User: What surface does this antibody Fv cover on its target, a DUF736 domain-containing protein from Pseudomonadota?

Target: MAQIGQFTRTATGYSGQLRSFGLDEQLVIIPAEPSDAKNAPDYRVYLDSEDGPEVGPAWKDASEHAGEFLSLKLDGPIFPFPIRARLFQSGDDPSSWGLHWKRPRKREDQE

Starting Fv: VH: EVQLQQSGGELAKPGASVKMSCKSSGYNFTLYAMHWAKQAAGAGLEWIGYIWADTGTTAYNAAFKGKATLAADKSSSTAYMAAAALTSEDSAVYYCARLRIRYKSYWGQGTTLTVSS VL: DVLMTQAPLTLPVSLGDQASISCRSSQALTYSNGNTYLEWYLQKPGQSPALLIYKASNRASGVPDRFSGSGSGTDFTLKISRVEAEDLGVYYCFQLFSDLGTFGGGTKLEIK

Predicted structure:
Amino acid sequence: MAQIGQFTRTATGYSGQLRSFGLDEQLVIIPAEPSDAKNAPDYRVYLDSEDGPEVGPAWKDASEHAGEFLSLKLDGPIFPFPIRARLFQSGDDPSSWGLHWKRPRKREDQE
Amino acid sequence: EVQLQQSGGELAKPGASVKMSCKSSGYNFTLYAMHWAKQAAGAGLEWIGYIWADTGTTAYNAAFKGKATLAADKSSSTAYMAAAALTSEDSAVYYCARLRIRYKSYWGQGTTLTVSS
Amino acid sequence: DVLMTQAPLTLPVSLGDQASISCRSSQALTYSNGNTYLEWYLQKPGQSPALLIYKASNRASGVPDRFSGSGSGTDFTLKISRVEAEDLGVYYCFQLFSDLGTFGGGTKLEIK
Repeated sequence: MAQIGQFTRTATGYSGQLRSFGLDEQLVIIPAEPSDAKNAPDYRVYLDSEDGPEVGPAWKDASEHAGEFLSLKLDGPIFPFPIRARLFQSGDDPSSWGLHWKRPRKREDQE
Repeated sequence: EVQLQQSGGELAKPGASVKMSCKSSGYNFTLYAMHWAKQAAGAGLEWIGYIWADTGTTAYNAAFKGKATLAADKSSSTAYMAAAALTSEDSAVYYCARLRIRYKSYWGQGTTLTVSS
Repeated sequence: DVLMTQAPLTLPVSLGDQASISCRSSQALTYSNGNTYLEWYLQKPGQSPALLIYKASNRASGVPDRFSGSGSGTDFTLKISRVEAEDLGVYYCFQLFSDLGTFGGGTKLEIK
């Protein structure tokens, strides 16, 4: 997966930049309010600040090899297409986080 | 309902160490930073720092670096603050809080530390 | 570190009076989008602090409309239009804009 952004863990969530796909945008990732909805997100992603436009949900996730990470779905008027990405800790620094692009898989319904 | 339940009051001698706890319920402990604050008798609030339970990420007020150590146990949803080399100046009520954000904050009831002479 | 300075230290009032509390930060708390990240807390006697105002001017849930916050940049004001007995306690301004939190020194609102 290609790195498309760099984030820092902050008092209120994560803050960082997306620099890829012709974009150079400040993003913040803020805990979502509790919800009864099925598959309610753990976090919401906003442009610039928590008062900016929401650009997608995020969920806490884990794998045996990567450990804990965030899965993000980014979409909105500024995006050329929906972006799926994962946020991983960079090295041994728990405040440093890299955003990595997840290439879309070929869809069955395209056949 | 969100609740932060702090451990009971502590009596300590100068030079000792203390570890106090803050048990959370009613929300996902790993989704919010836990903050700590100090309030000495007759004084205002001092911010100590925060910890994220899922990653161990911390930040400290420079005045408390070397004095306070923040920790968390996500399996028990409990945050801890330890303080070492205690003096009478460490006598205070200590609060844990989920500080944030939009329109809500939640505070524990406080833990009173008394350092005798 | 961002320093937060409150005045007055003690504010004696009669019930029904208007009250005004100031807070000054050593650096601006305003983002480029114009939002100002300053909070006010009230600590009533014998209680833990509680959020009163967020983003300089927004009342937290359940806070009466007699409380109003204002200001931007480095100068902020909390006003109480008609003081009631339940309003007595210590008021703190607070910032977490810099990722390292800072409380103001506090203003004690008391009956004269």

Model: It covers several strands and their neighboring loops. The heavy chain meets Arg9, Pro31, Asp42, Tyr43, Lys60 and Trp97 on the strands, along with the Pro94–Ser95 loop. Both chains reach the Thr10–Gly13 loop and an acidic loop bearing Ser49, Glu50 and Asp51.

All structures and binding changes here come from a computational model, not from measurement. Binder residues carry H: or L: and are numbered sequentially along each chain; target residues have no prefix. Each step is compared with the parent, the best design so far.

User: What does H:T55D do?

Model: Predicted binding is weaker. In CDR-H2, H:Thr55 hydrogen-bonds to Arg9 and rests against Trp97. Aspartate forms a salt bridge with Arg9 but leaves Trp97, while H:Thr57 loses its hold on the Pro94 backbone and Ser95, and H:Arg100 its salt bridge with Glu50. The new charge pair apparently does not repay these losses.

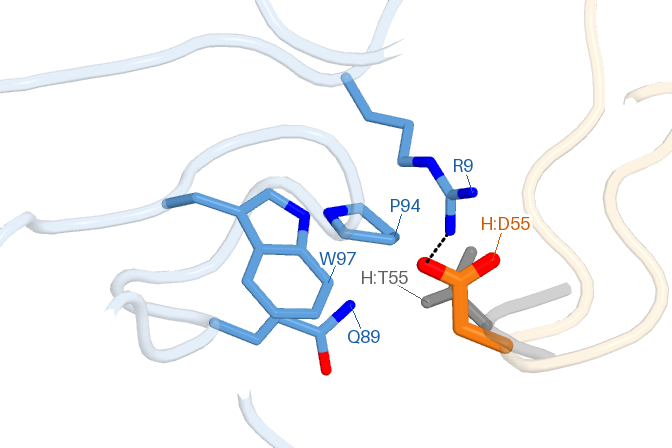
H:T55D beside Arg9, Pro94 and Trp97, with the old side chain gray, the new one orange and target residues blue. In every panel, a dashed line is a polar contact in that particular model; some don't hold up in repeat predictions, and the text doesn't count them.

User: And H:T57S?

Model: The modelled interface deteriorates. H:Thr57, also in CDR-H2, lies against Arg9 and Ser95 and hydrogen-bonds to the Pro94 backbone. Serine only touches Pro94, and H:Ile101 comes away from Thr12. Threonine's methyl group probably adds packing and helps aim the hydroxyl.

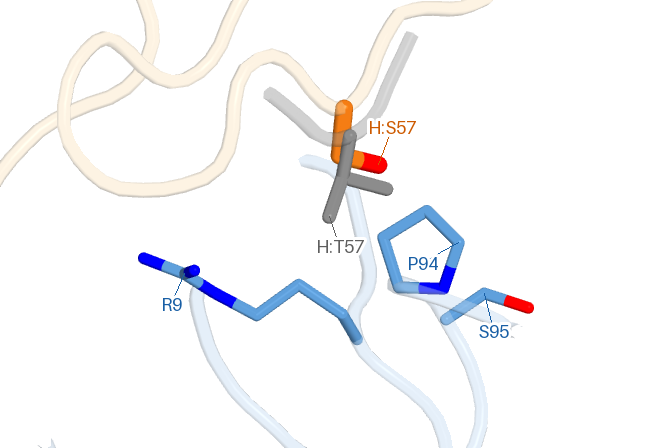
H:T57S with Arg9, Pro94 and Ser95.

User: What about L:D99G in the light chain?

Model: It ranks far worse. L:Asp99 in CDR-L3 sits against Thr10 and hydrogen-bonds to the Ala11 backbone. With glycine, the model finds no reliable placement for the Fv, which suggests that this side chain helps anchor the target loop.

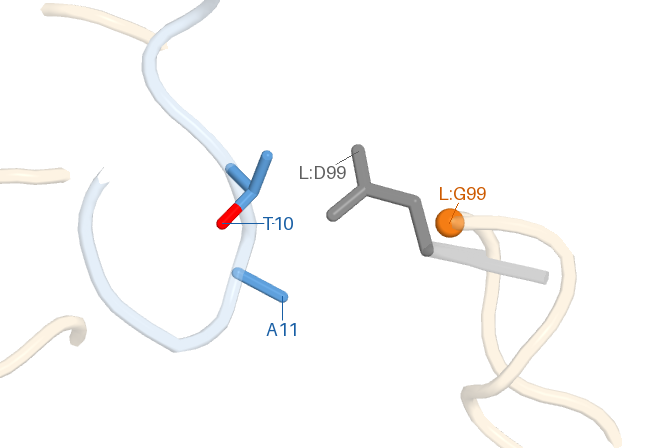
L:D99G with Thr10 and Ala11.

User: How does H:T55S fare?

Model: Predicted binding is stronger, and this becomes the parent. Serine keeps the hydrogen bond to Arg9, although the Trp97 contact goes, as does that of H:Ile101 with Thr12. Since aspartate also left Trp97, that loss alone cannot explain its poor showing. A small, neutral hydroxyl seems to suit this spot, but the contacts do not reveal why serine beats threonine.

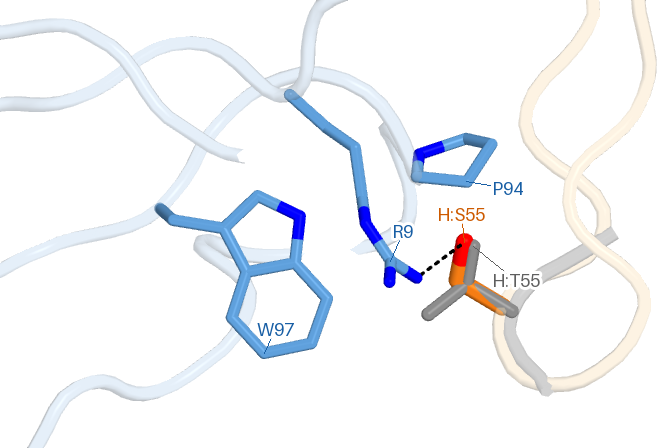
H:T55S with Arg9, Pro94 and Trp97.

User: What happens with H:Y50W?

Model: The substitution is computed to be strongly unfavorable. H:Tyr50 in CDR-H2 lies against Thr10 and Ala11 and hydrogen-bonds to the Ala11 backbone. Tryptophan still touches both residues, without that bond. A close approach between the negative charges of H:Asp54 and Glu68 also disappears, yet this does not rescue it. The larger ring may fit poorly against the loop.

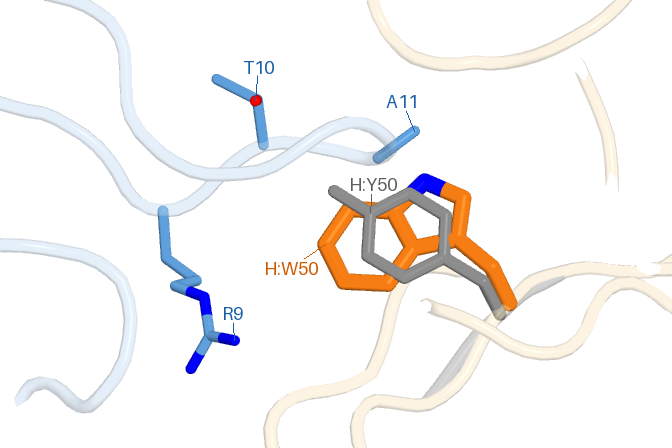
H:Y50W with Arg9, Thr10 and Ala11.

User: And L:D99L?

Model: Predicted binding is much weaker, and no dependable pose emerges. Leucine is close to aspartate in size but cannot hydrogen-bond to the Ala11 backbone through its side chain. Filling the space beside Thr10 appears not to be enough.

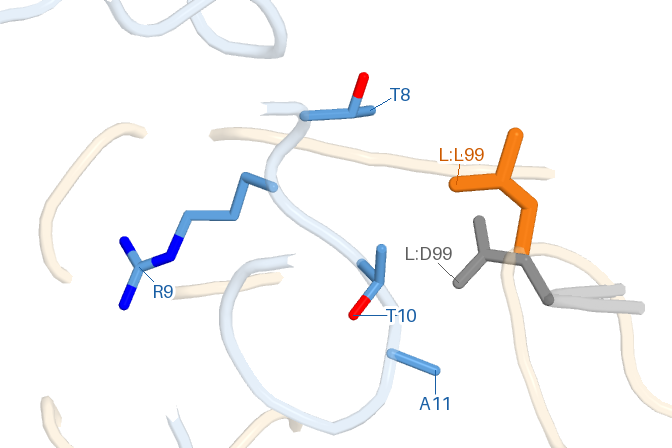
L:D99L laid onto the earlier design's pose, with Thr8 through Ala11.

User: What does H:Y32W change?

Model: It ranks worse. H:Tyr32 in CDR-H1 rests on Pro31 and hydrogen-bonds to the Ala32 backbone. Tryptophan keeps the proline contact, as aromatic rings readily do, but loses the bond, and the salt bridge from H:Arg100 to Glu50 goes too. The bulkier ring may disturb the local fit.

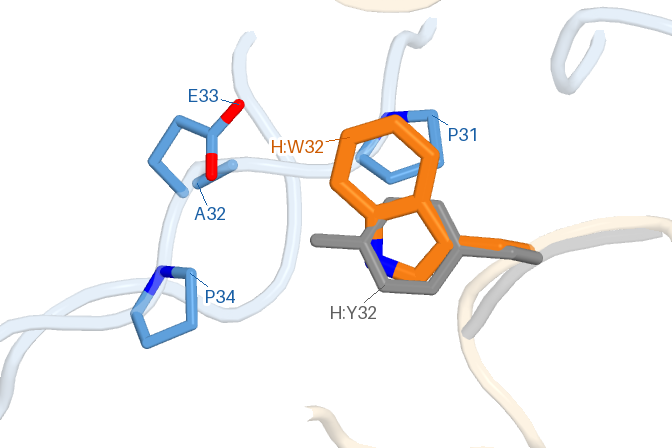
H:Y32W with Pro31, Ala32, Glu33 and Pro34.

User: How about H:Y50G?

Model: The modelled interface deteriorates sharply, leaving the Fv's position uncertain. Glycine removes both the ring that meets Thr10 and Ala11 and the hydroxyl that reaches the backbone. It probably leaves a gap and loosens CDR-H2.

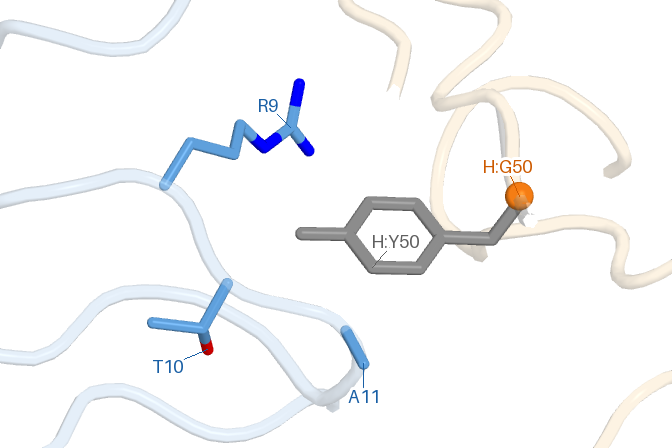
H:Y50G laid onto the earlier design's pose, with Arg9, Thr10 and Ala11.

User: What comes of L:D99A?

Model: This too ranks far worse, with no trustworthy pose. Glycine, leucine and alanine differ in size and flexibility, but all lack the carboxylate. The likeliest reading is that the polar link to the Ala11 backbone matters, though these variants cannot separate hydrogen bonding from charge.

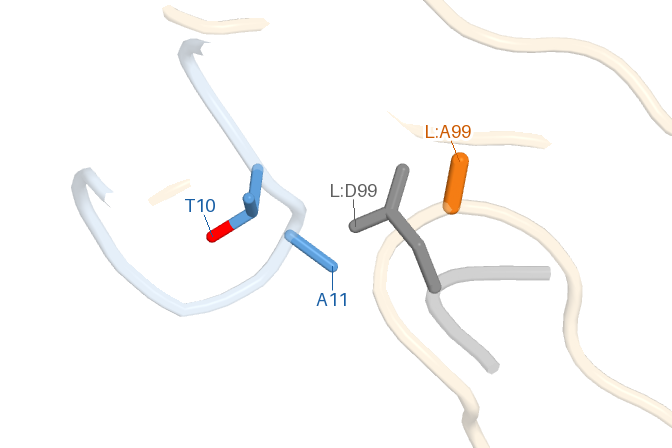
L:D99A with Thr10 and Ala11.

User: What is the effect of H:W52Y?

Model: The modelled interface improves, making this the new parent. H:Trp52 in CDR-H2 spreads across Arg9 through Gly13 and hydrogen-bonds to the Thr10 backbone. Tyrosine covers only Arg9 through Ala11, but bonds to the backbone of Thr10, Ala11 and Gly13. Its hydroxyl can both donate and accept hydrogen bonds, which plausibly suits a loop with exposed backbone.

The surroundings shift as well. The H:Thr30 backbone now bonds to Arg9, H:Leu31 reaches Pro31, and L:Tyr37 bonds to Glu50. Meanwhile H:Thr30 loses its bond to Lys60, H:Tyr32 its bond to Ala32, and H:Tyr50 its contact with Thr10.

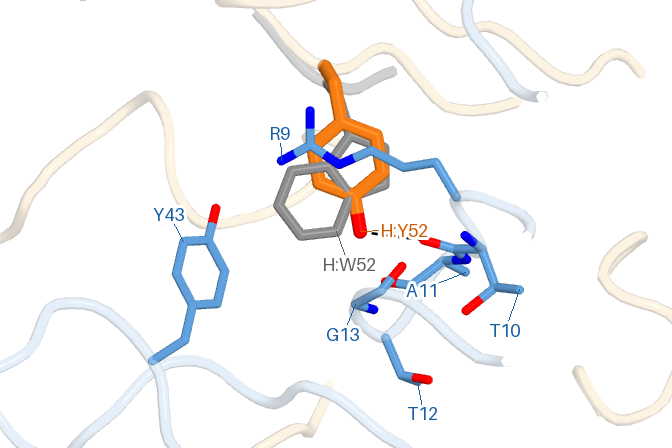
H:W52Y with Arg9 through Gly13 and Tyr43.

User: And H:D54Y?

Model: Predicted binding is far weaker. H:Asp54 in CDR-H2 forms salt bridges with Arg9 and Lys60, despite lying near the like-charged Glu68. With bulky, neutral tyrosine, the model cannot settle on a pose. Pairing with the basic residues seems to matter more than relieving that repulsion, although size may also contribute.

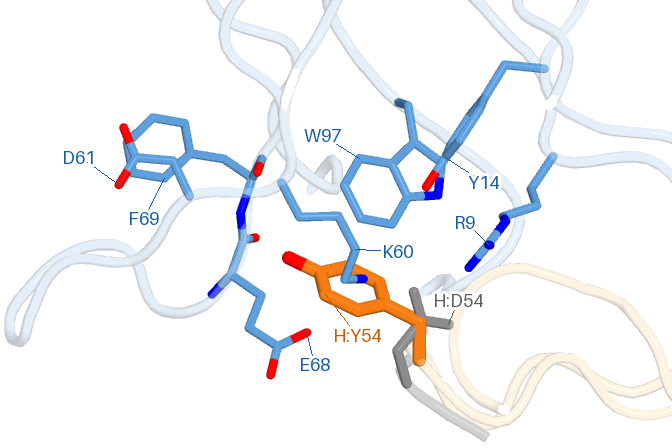
H:D54Y laid onto the earlier design's pose, with Arg9, Lys60, Glu68 and Trp97.

User: Where does H:Y32T land?

Model: It is computed to be unfavorable. Threonine still touches Pro31, the only contact H:Tyr32 makes in this parent. H:Tyr27 gains contacts with Ala32 and Pro34, and the H:Leu31 backbone bonds to Tyr43. However, H:Leu31 leaves Pro31, H:Tyr52 stops packing against Ala11, and L:Lys55 loses a salt bridge with Glu50. With both a larger and a smaller residue ranking lower, tyrosine's shape may help position its neighbors.

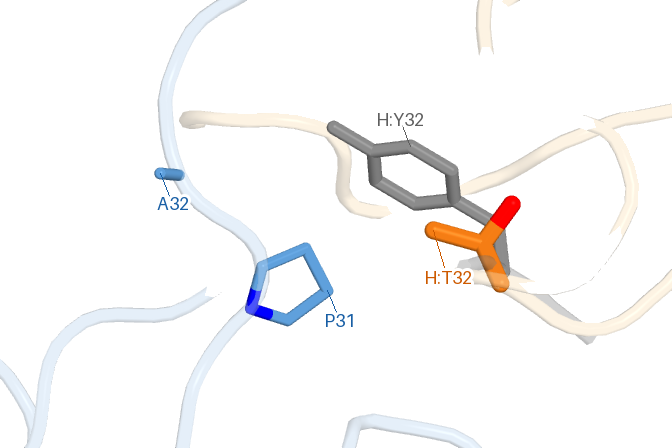
H:Y32T with Pro31 and Ala32.

User: What about H:Y52N?

Model: It ranks much worse and yields no convincing pose. Asparagine can form hydrogen bonds, but it is probably too short to reach the backbone groups that tyrosine does, and it offers no ring to lay against Arg9 through Ala11. Polarity alone seems insufficient here.

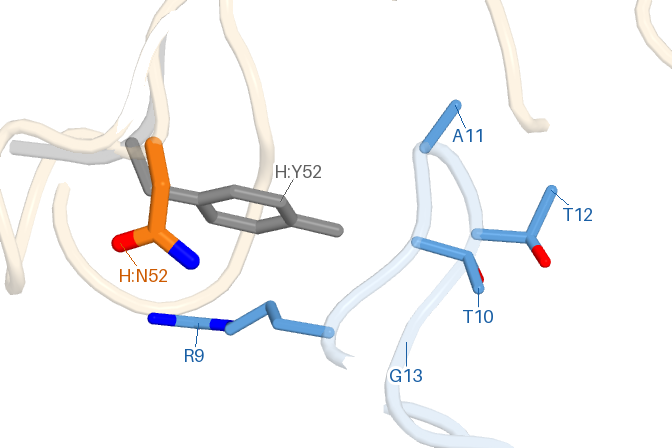
H:Y52N laid onto the earlier design's pose, with Arg9 through Gly13.

User: How does H:Y50F compare?

Model: Predicted binding is essentially unchanged, and the parent stays. In this parent H:Tyr50 simply rests against Ala11, with no hydrogen bond, and phenylalanine does the same. The hydroxyl therefore looks dispensable here. Taken with tryptophan and glycine, this points to the size and shape of the six-membered ring as what counts.

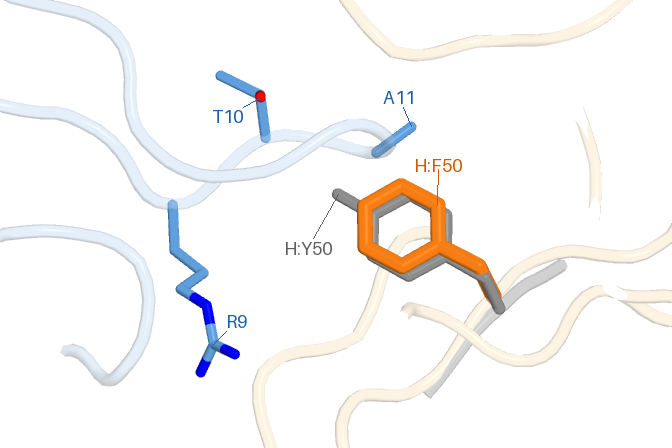
H:Y50F with Arg9, Thr10 and Ala11.

User: What does H:N28H do?

Model: The modelled interface deteriorates greatly. H:Asn28 in CDR-H1 only grazes Asp42, and histidine makes no lasting target contact. Elsewhere, H:Tyr52 stops packing against Ala11 and L:Tyr37 leaves Glu50, while H:Thr30 gains Lys60, H:Tyr50 gains Thr10 and L:Tyr31 bonds to the Asp48 backbone. These exchanges do not explain so large a drop; an effect on the shape of CDR-H1 is one possibility.

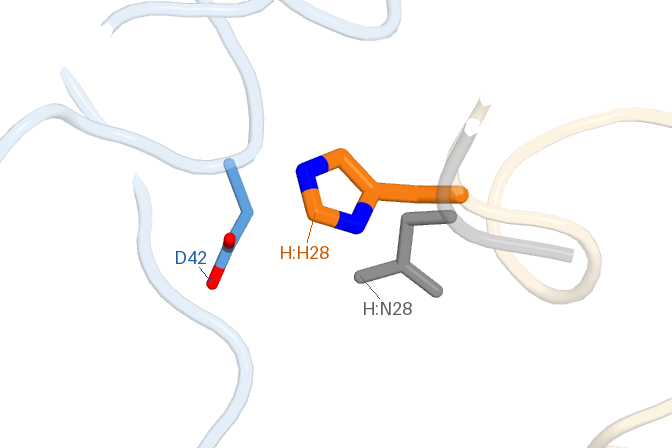
H:N28H with Asp42.

User: And L:N33D?

Model: It is computed to be favorable and is carried forward. In the parent, L:Asn33 in CDR-L1 touches Asp48 and Ser49. Aspartate leaves Asp48 but keeps Ser49 and hydrogen-bonds to it, and L:Tyr31 also settles against Ser49. A carboxylate is a good acceptor for a serine hydroxyl, which may outweigh the nearby negative charge of Asp51. The H:Tyr52 packing on Ala11 and the L:Tyr37 contacts with Glu50 vanish here too, so those losses are unlikely to explain the previous step by themselves.

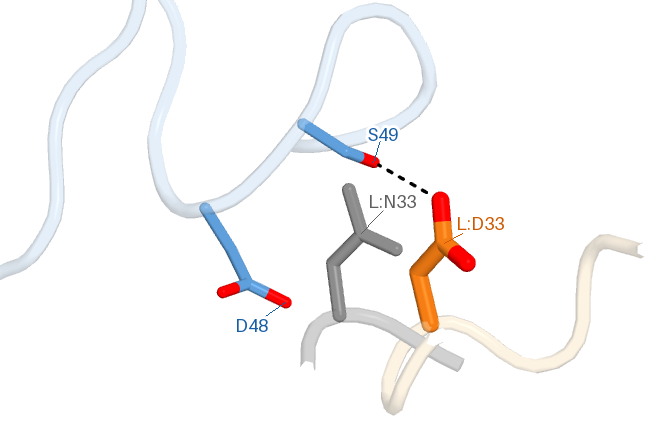
L:N33D with Asp48 and Ser49.

User: What happens with H:I101G?

Model: Predicted binding is much weaker. H:Ile101 in CDR-H3 sits against Pro31 in this parent, a good nonpolar match. Glycine makes no stable target contact, and H:Tyr50 loses the bond to the Ala11 backbone that it had regained. Lost packing and a more flexible loop could both contribute.

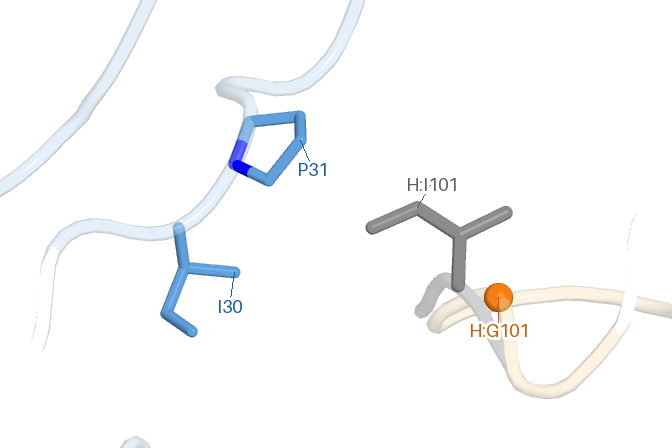
H:I101G with Ile30 and Pro31.

User: How does H:Y50E fare?

Model: It ranks far worse, with no credible placement of the Fv. Glutamate replaces the ring that covers Ala11 with a flexible, charged side chain. Burying a carboxylate against alanine is likely costly, consistent with this position preferring tyrosine or phenylalanine.

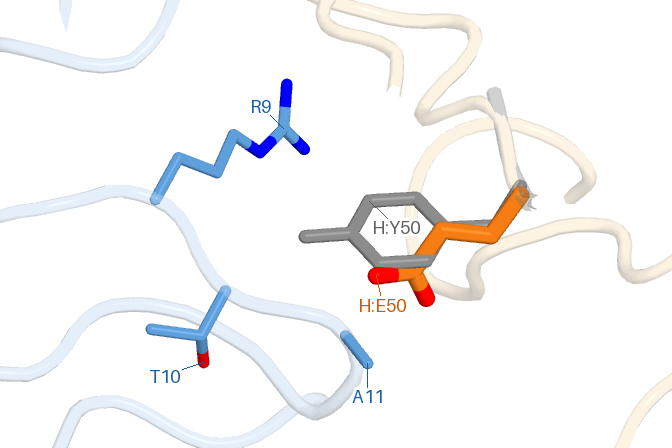
H:Y50E laid onto the earlier design's pose, with Arg9, Thr10 and Ala11.

User: Which design is best overall, and what does this target want from a binder?

Model: The best carries H:W52Y+H:T55S+L:N33D. It ranks far better than the starting Fv, and its interface is modelled with confidence.

Final Fv: VH: EVQLQQSGGELAKPGASVKMSCKSSGYNFTLYAMHWAKQAAGAGLEWIGYIYADSGTTAYNAAFKGKATLAADKSSSTAYMAAAALTSEDSAVYYCARLRIRYKSYWGQGTTLTVSS VL: DVLMTQAPLTLPVSLGDQASISCRSSQALTYSDGNTYLEWYLQKPGQSPALLIYKASNRASGVPDRFSGSGSGTDFTLKISRVEAEDLGVYYCFQLFSDLGTFGGGTKLEIK

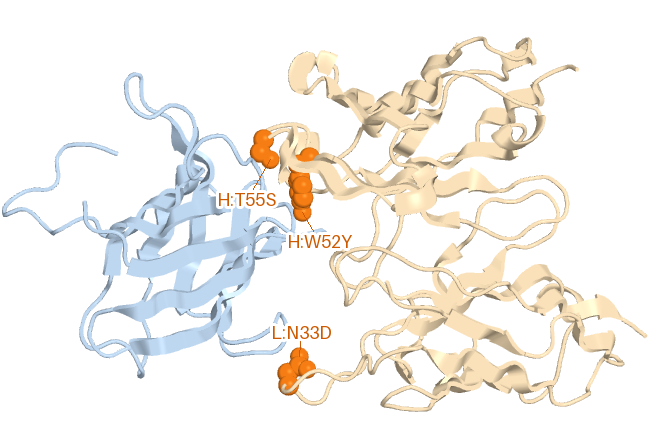
The final complex, with the target pale blue, the binder pale orange and side chains that differ from the start as orange spheres.

The predictions favor a close fit around Arg9 through Gly13. That means tyrosine at H:52 for packing and backbone hydrogen bonds, tyrosine or phenylalanine at H:50 against Ala11, and aspartate at L:99 for the Ala11 backbone. Around Arg9, they favor aspartate at H:54, which also pairs with Lys60, a small neutral serine at H:55, and threonine at H:57 reaching Pro94.

At Pro31, the preferred partners are the nonpolar H:Ile101 and the ring of H:Tyr32. On the acidic loop, aspartate at L:33 suits Ser49, while L:Lys55 pairs with Glu50 and Asp51, though no step tests that lysine.

The predictions argue against removing the carboxylates at H:54 or L:99, adding another at H:55, or putting a larger ring or an acid at H:50. They also disfavor trimming H:Tyr32, H:Tyr50, H:Tyr52, H:Thr57 or H:Ile101, and enlarging H:Tyr32. Even a marginal contact can be sensitive, and at H:28 they favor keeping asparagine over histidine.